The target was the CRISPR-associated protein Csc2 from Chloroflexota, and the sequence used may represent a single domain of it. Its binding site combined helical surface with neighboring loops and presented a mixture of nonpolar and charged side chains. The binder was a 92-residue minibinder. All structures and outcomes described here were computational predictions, and none was tested experimentally.

Target sequence: MLTTNFFPTSVPQRPMGHYAHIVILRETDSYALFQTDGELNTARVQAGITNTKFITRITMFKRKQTTPERLIGRELLRRYGLISGESAPEPKERKTDDRGVAIDAAGLAICDYNVDFCKQCPDCISYGFAIGDAGSEKSKVYSDTAYSLTPFDISHEAFTLNAPYEDGTMSRKGEVTSRINEQDHIRPQTLFPAVITIRDLTSPLFLYVLNNILRTRRYGAQTTRTGTMTNHLLGIVLSDGEIFSNLHFTQHLYDKVASTADFDPTQPVDVQVALGAAQSLLPDLIAADHVAVRQLLIGAELAQFIDELSLRTRDEKGIAELLYTALRDSMGYHAAYIQKKGRGK

Starting binder sequence: MYDDIDDEDLEKFLEFMKDFLDDDDDDFDKIKEAVKNLDEDDGEIREALLDLYYAYKFYLDNNKDDDMRYFLKQRIKAFKKEMLGLYRRRHR

Modelled complex:
């Protein structure tokens, strides 16, 4: 069972050092597309800690990880009647409650992503917000770039996209057009080791964020979200500070997988082999960090905790109770630190 | 997602709404009648009532927390307005 007395009883305004780390191995289940400006994001890094050869790896930027999970959480909040399903009204039509929060006709806070944040819901308090001159709140969920376990060369496949003229041909007046595009997609069963660090959330808000991660399958391009993934939960670490980086996680895991007798650097890695290697590696990585560890939840204890959480979240009453408890804590933070009665207050 | 509320629990909830908003008896009697007359054509309102009931149960289960009281108050105010509107439409 996760040690709940580690978590603060209310979300503090200043950092208080309650680090809850979620350690996962993200696996692509389809041809996924993590792009900026039409190209896969990559980086040249050393292959491992001991294997120092530089290779090109596929990168998954933090916004490609956090945004889908955040949006799933917001959908749950709407589904269970904790925030409004309505878009932000025109400024002259905007009605607010006594705490300055825009509300709809049903009395629900209007929370329009990147347009008009309510500033009080579990999404706003956990993941932060910025609204021009209206103020900002820093995220308490930290995610960094994740690096593919295997090199770019064996982890992608280029697909040709034909853009014919309206009549279905690829040429006009005897000239071949440049409408042919290629887009690199991440192959299925490509692994991205990752740590998500949650700082100073209450236990209910931590569980809200964890549930968002566990419920999110689609991480593809923003407009389509066609790339599906499985998040393999490896551990939960409660500590007073940061643990290993995503890059070092990937490099250590690569070295461990590469040491197996059947390793072939020209072939994809067996997911079960990588999972086993990552599970066995995790205690050693934590022991090397310069932090006090209150709890390392792994293996059978982690599995039992997740099974119990799933029983709650698969039941409509259970998930509603989780969401309401998270809302209680986020509204408390808003009332204490965000709610203001205008300028100069 | 919702089980039906049994009659005893519904009556307790309606009495809670009266006391919670400090409403006068005339408006509350109209609200109670409108709720008792909800039928299959009132599906959205029935779903709203069930959502509100769960918010009320959560409020009670969390030691009547001030922020949950505030959340519930906004929801009950809106529901009262909707029920009075429904009452007027059915008594024209």
């Amino acid at each position: 069972m996760l040690t709940t007395n580690f978590f603060p009883t209310s979300v503090p305004q200043r950092p208080m050092g309650h680090y809850a780390h979620i350690v996962i191995l993200r696996e692509t289940d389809s041809y996924a597309l993590f792009q900026t400006d039409g190209e896969l994001n990559t980086a040249r890094v050393q292959a491992g800690i001991t294997n120092t050869k530089f290779i090109t790896r596929i990168t998954m930027f933090k916004r490609k990880q956090t945004t889908p999970e955040r949006l799933i959480g917001r959908e749950l909040l709407r589904r269970y009647g904790l925030i409004s399903g309505e878009s932000a009204p025109e400024p002259k039509e905007r009605k607010t409650d006594d705490r300055g929060v825009a509300i709809d006709a049903a009395g629900l806070a209007i929370c329009d992503y990147n347009v008009d944040f309510c500033k009080q819901c579990p999404d706003c308090i956990s993941y932060g917000f910025a609204i021009g001159d209206a103020g900002s709140e820093k995220s308490k969920v930290y995610s960094d770039t994740a690096y593919s376990l295997t090199p770019f060369d064996i982890s992608h496949e280029a697909f040709t996209l034909n853009a014919p003229y309206e009549d279905g041909t690829m040429s006009r007046k005897g000239e071949v057009t440049s409408r042919i595009n290629e887009q690199d997609h991440i192959r299925p069963q490509t692994l991205f080791p990752a740590v998500i660090t949650i700082r100073d959330l209450t236990s209910p808000l931590f569980l809200y964020v964890l549930n968002n991660i566990l419920r999110t399958r689609r991480y593809g391009a923003q407009t389509t979200r066609t790339g599906t993934m499985t998040n393999h939960l490896l551990g939960i670490v409660l500590s007073d500070g940061e643990i290993f980086s995503n890059l070092h996680f990937t490099q250590h895991l690569y070295d461990k997988v590469a040491s197996t007798a059947d390793f072939d650097p020209t072939q994809p890695v067996d997911v079960q082999v990588a999972l086993g290697a990552a599970q066995s590696l995790l205690p050693d990585l934590i022991a090397a960090d310069h932090v006090a560890v209150r709890q390392l939840l792994i293996g059978a204890e982690l599995a039992q905790f997740i099974d119990e959480l799933s029983l709650r979240t698969r039941d409509e009453k259970g998930i509603a109770e989780l969401l309401y408890t998270a809302l209680r804590d986020s509204m408390g933070y808003h009332a204490a630190y965000i709610q203001k009665k205008g300028r100069g207050k | 997602m919702y089980d039906d509320i049994d009659d005893e629990d519904l009556e307790k909830f309606l009495e809670f709404m009266k006391d919670f908003l400090d409403d006068d008896d005339d408006d509350f009697d109209k609200i109670k009648e409108a709720v008792k007359n909800l039928d299959e054509d009132d599906g959205e309102i029935r779903e709203a009532l069930l959502d509100l009931y769960y918010a009320y149960k959560f409020y009670l289960d969390n030691n009547k927390d001030d922020d949950m009281r505030y959340f519930l108050k906004q929801r009950i105010k809106a529901f009262k307005k909707e029920m009075l509107g429904l009452y007027r439409r059915r008594h024209r």

The starting design engaged the target mainly through its third and fourth helices. On helix 3, A55 and F58 lay against target Y324. On helix 4, F71 sat among target L82, L108, Y324, L327 and M331, while Y70 and R75 hydrogen-bonded to target loops and D67 paired with target R99. Each variant was built on and compared with the template, meaning the best design up to that point, and substitutions are numbered by binder position.

The effect of K to Q at position 57 on predicted binding was neutral. Neither side chain at this helix 3 position made a persistent contact with the target, so the positive charge appeared dispensable. The template was retained.

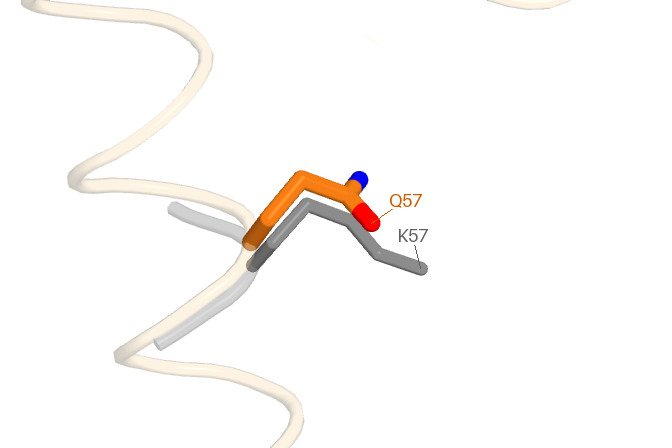
K to Q at position 57, with no target residue near enough to draw; in the close-ups, old side chains are gray, new ones orange and target residues blue. Only one of the repeated predictions is pictured each time, with dashes for its possible hydrogen bonds; some don't hold up in repeat predictions, and the text doesn't count them.

As a result of F to Q at position 71, much of the predicted affinity was lost. The variant could not be placed reliably on the target, so its contacts were unknown. The phenylalanine had occupied a largely hydrophobic pocket, and the smaller, polar glutamine was presumably a poor match for those walls. F71 was kept.

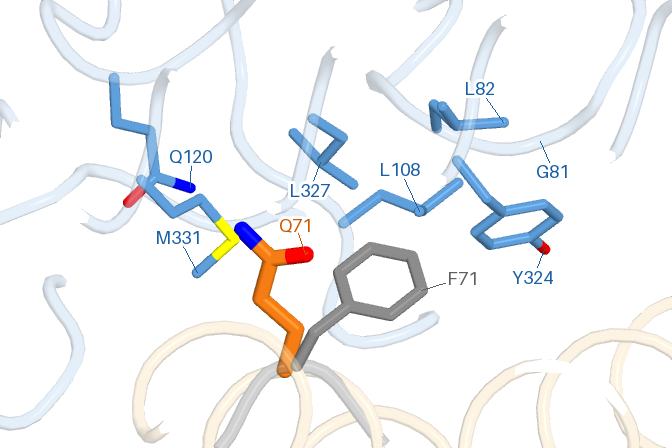
F to Q at position 71, overlaid on the earlier design's pose, with target G81, L82, L108, Q120, Y324, L327 and M331.

The combination of M to F at position 1, Y to D at position 2 and N to E at position 62 was approximately neutral with respect to predicted affinity. Binder M1 had touched target Y80 and E316, whereas F1 made no lasting contact, and position 2 stayed clear of the target. In a binder loop, E62 formed a salt bridge with target R328, which N62 had only grazed. The gain and loss may have cancelled, or both may have been minor. The template was unchanged.

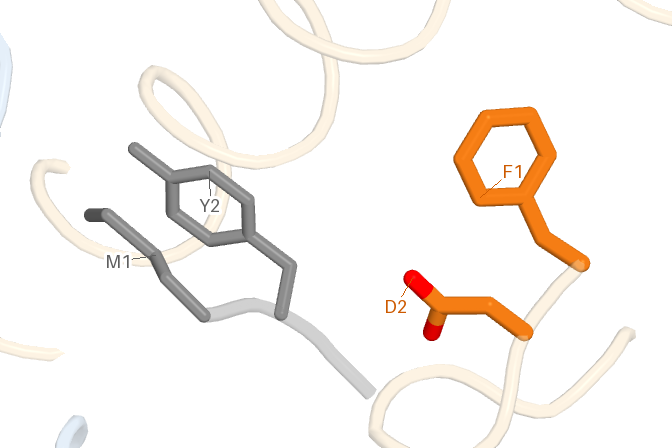
M to F at position 1 and Y to D at position 2, with the old binder overlaid on the new pose and no target residue within drawing range.

The joint effect of Y to F at position 2 and A to I at position 55 on predicted binding was favorable. Position 2 again lay away from the interface. On helix 3, isoleucine rested against target Y324 as alanine had, but offered more nonpolar surface to the ring. That was the likelier source of the gain, although the substitutions were not tested separately. This variant became the template.

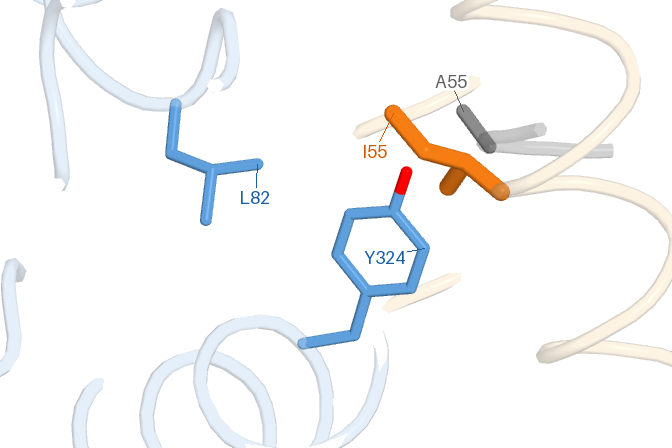
A to I at position 55, with target L82 and Y324.

As a result of D to Q at position 51, affinity was gained in the model. The aspartate on helix 3 had only brushed target Y324, while the glutamine hydrogen-bonded to the backbone of target R79. Glutamine is longer and can donate a hydrogen bond to a backbone carbonyl, which a charged aspartate cannot, and this plausibly explained the improvement. Q51 was carried forward.

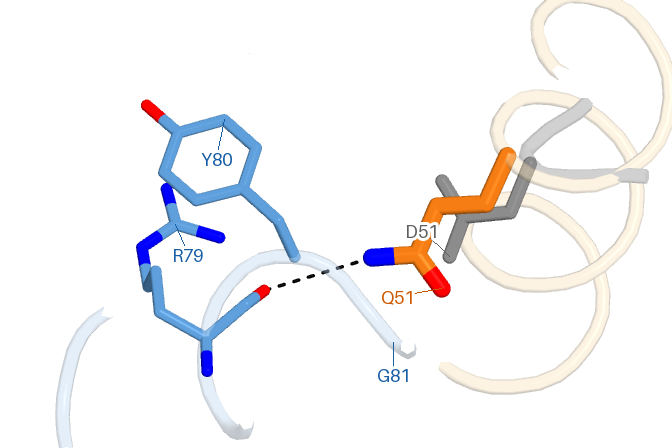
D to Q at position 51, with target R79, Y80 and G81.

Together, Y to W at position 54, F to K at position 71 and R to K at position 75 sharply reduced predicted affinity, and no dependable binding pose was obtained. In the template, binder Y54 lay against target Y324, F71 filled the hydrophobic pocket, and R75 touched target L108 and hydrogen-bonded to the backbone of target A106. Given the glutamine result, a charge in the pocket was the leading suspect, but the other substitutions could also have contributed. None was kept.

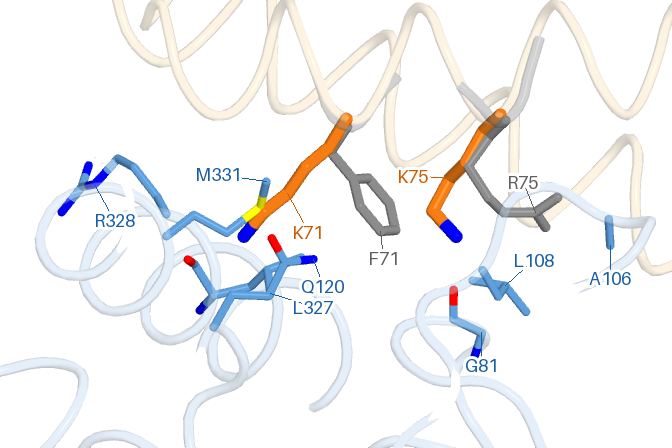
F to K at position 71 and R to K at position 75, overlaid on the earlier design's pose, with target G81, A106, L108, Q120, L327, R328 and M331.

The combined effect of A to Q at position 48, L to R at position 50 and F to Y at position 58 on computed binding was favorable. Of these helix 3 positions, 48 and 50 had previously made no regular contact. Q48 now skimmed target A106, and R50 formed a salt bridge with target E316. Y58 preserved the ring's packing on target Y324 and T325 and added a hydrogen bond to T325, presumably through its hydroxyl. Either new polar interaction could have helped, and all three substitutions entered the template.

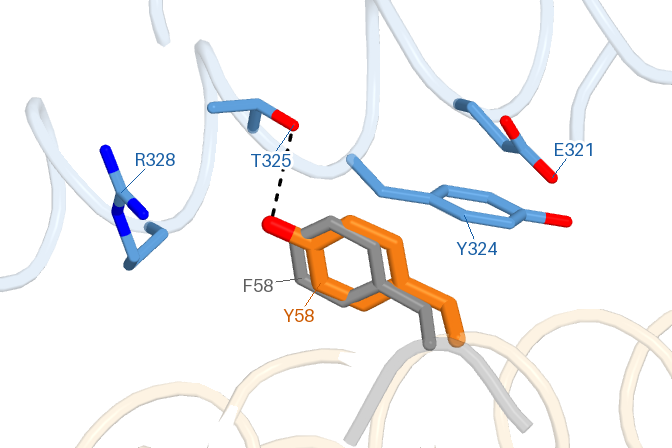
F to Y at position 58, with target E321, Y324, T325 and R328.

As a result of A to G at position 78, predicted affinity was neither appreciably gained nor lost. The alanine on helix 4 had rested on target A106, while glycine made only glancing contact with target A105, A106 and G107. The methyl group therefore seemed to contribute little. The template kept A78.

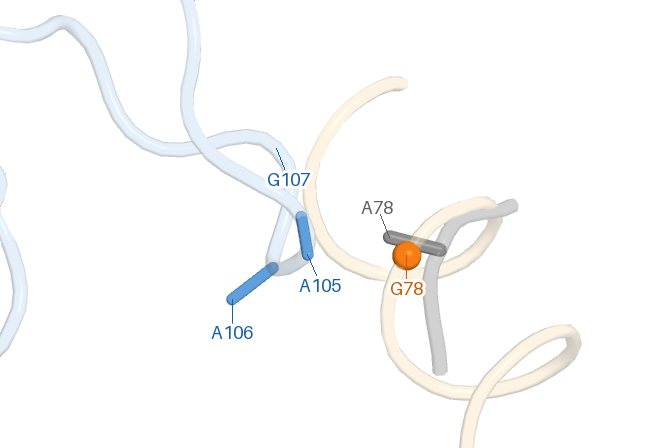
A to G at position 78, with target A105, A106 and G107.

The combination of D to M at position 67, F to V at position 71 and E to Q at position 82 reduced predicted affinity. On helix 4, methionine gave up the salt bridge to target R99 and instead lay along target R328, M331 and G332. Valine retained target M331 but no longer reached L82, L108 or L327. Binder position 82 made no sustained contact in either form, and binder M68 shifted from target L327 and R328 to Y324. An underfilled pocket was a plausible cause, and the variant was set aside.

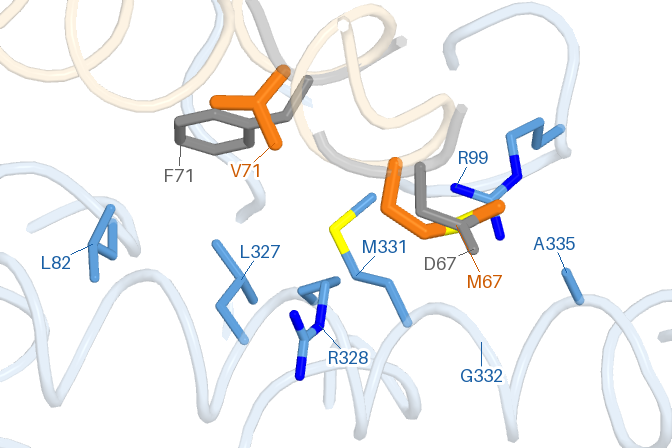
D to M at position 67 and F to V at position 71, with target L82, R99, L327, R328, M331, G332 and A335.

The effect of F to V at position 71 alone on predicted binding was strongly detrimental. Again valine reached only target M331, and binder M68 lost target L327. Hydrophobicity was apparently insufficient without the bulk to span the pocket. The drop exceeded that of the preceding variant, suggesting that the accompanying substitutions there, perhaps through the packing of M67, had partly compensated. The template was retained.

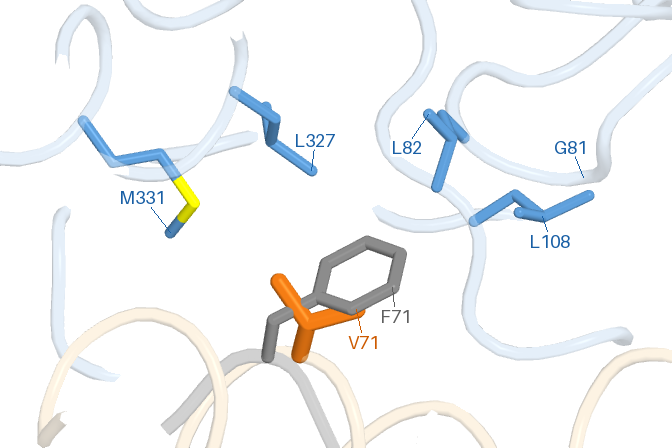
F to V at position 71, with target G81, L82, L108, L327 and M331.

As a result of Y to F at position 58 and F to Y at position 71, some predicted affinity was lost. Binder F58 still lay on target Y324 and T325 but lacked the hydrogen bond to T325. Binder Y71 kept target L82, L327 and M331 and gained a hydrogen bond to the backbone of G81, but lost L108. The decline could have reflected the hydroxyl removed at 58, the one added at 71, or both. Neither substitution was adopted.

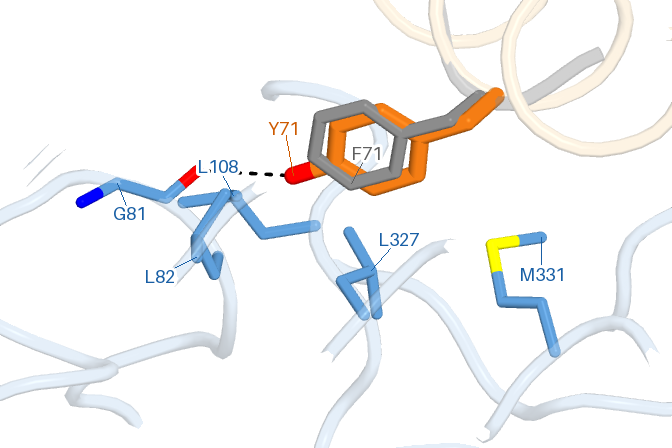
F to Y at position 71, with target G81, L82, L108, L327 and M331.

The substitution of E to Q at position 82 was essentially neutral with respect to modelled affinity. The glutamate had made no stable contact, and the glutamine only grazed target A105 and A106. This made M67 the more probable source of the earlier compensation for valine. The template was unchanged.

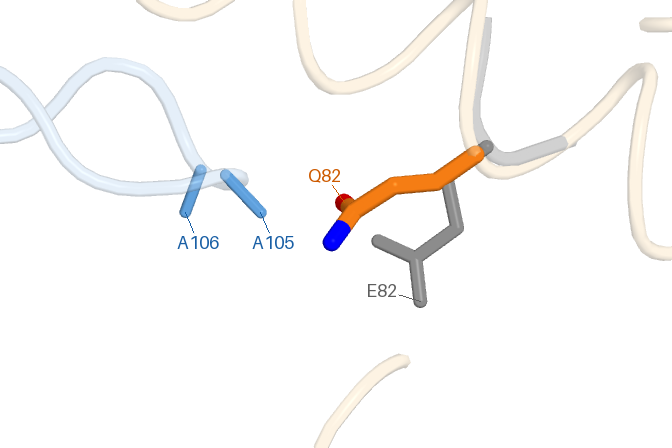
E to Q at position 82, with target A105 and A106.

The effect of G to S at position 43 and K to R at position 77 on predicted binding was neutral. These binder positions, on helices 3 and 4 respectively, did not engage the target before or after substitution. Neither change was carried forward.

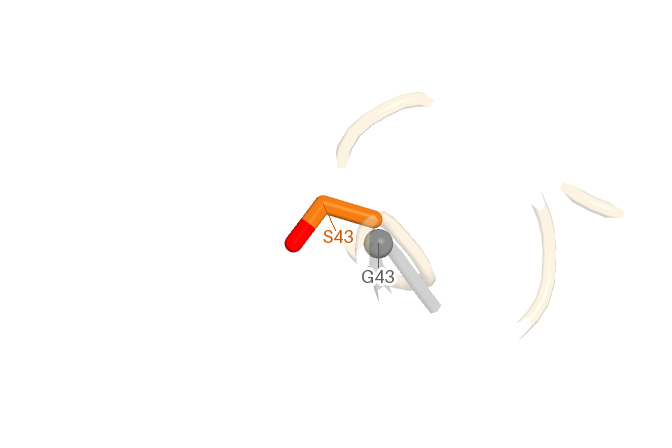
G to S at position 43, with no target residue close enough to appear.

As a result of Q to K at position 51, Y to K at position 54 and Y to E at position 70, a large loss of affinity was predicted. Binder K51 preserved the hydrogen bond to the backbone of target R79. Position 54 moved from target K317 to Y324, and binder R50 lost its salt bridge with target E316. Binder Y70 had lain across target D97, D98 and R99, hydrogen-bonding to D97 and to the backbone of D98 and R99. Glutamate retained only packing on R99 and brought a negative charge close to D98. Lost loop contacts and repulsion offered a likely explanation, although position 70 was not tested alone. The variant was not adopted.

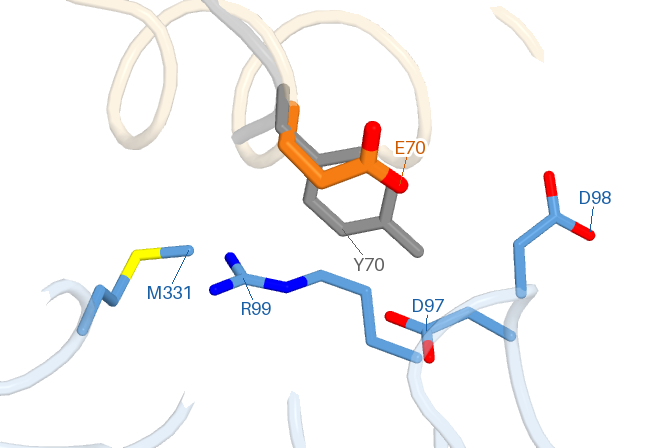
Y to E at position 70, with target D97, D98, R99 and M331.

The best design overall was thus the template carrying F2, Q48, R50, Q51, I55 and Y58. It was predicted to bind far better than the starting design, with a confidently modelled interface.

Final binder sequence: MFDDIDDEDLEKFLEFMKDFLDDDDDDFDKIKEAVKNLDEDDGEIREQLRQLYYIYKYYLDNNKDDDMRYFLKQRIKAFKKEMLGLYRRRHR

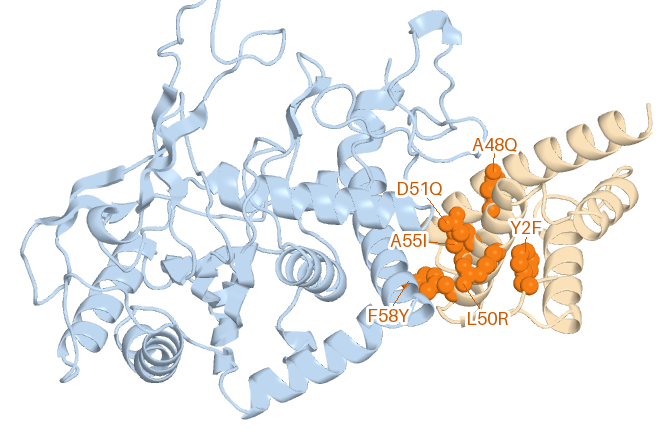
The final complex, with the target in pale blue, the binder in pale orange and side chains that differ from the starting design as orange spheres.

The predictions favored a large, nonpolar aromatic residue at binder position 71, with phenylalanine filling the pocket formed by target L82, L108, L327 and M331. Around it, the best design kept Y70 on the target D97 to R99 loop, R75 hydrogen-bonded to the target backbone at G81 and A106, M68 against target L327 and R328, and D67 paired with target R99, although none of these was tested alone. On helix 3, the predictions favored a hydrogen-bond donor such as glutamine at 51 for the backbone of target R79. With less certainty, they also favored a larger hydrophobic residue at 55 against target Y324, tyrosine at 58 for target T325, and arginine at 50 opposite target E316. Binder positions 43, 57, 77, 78 and 82 tolerated the changes tried. The predictions argued most clearly against small or polar side chains at 71 and, from combined substitutions only, against a charge there or an acidic residue at 70 beside target D98.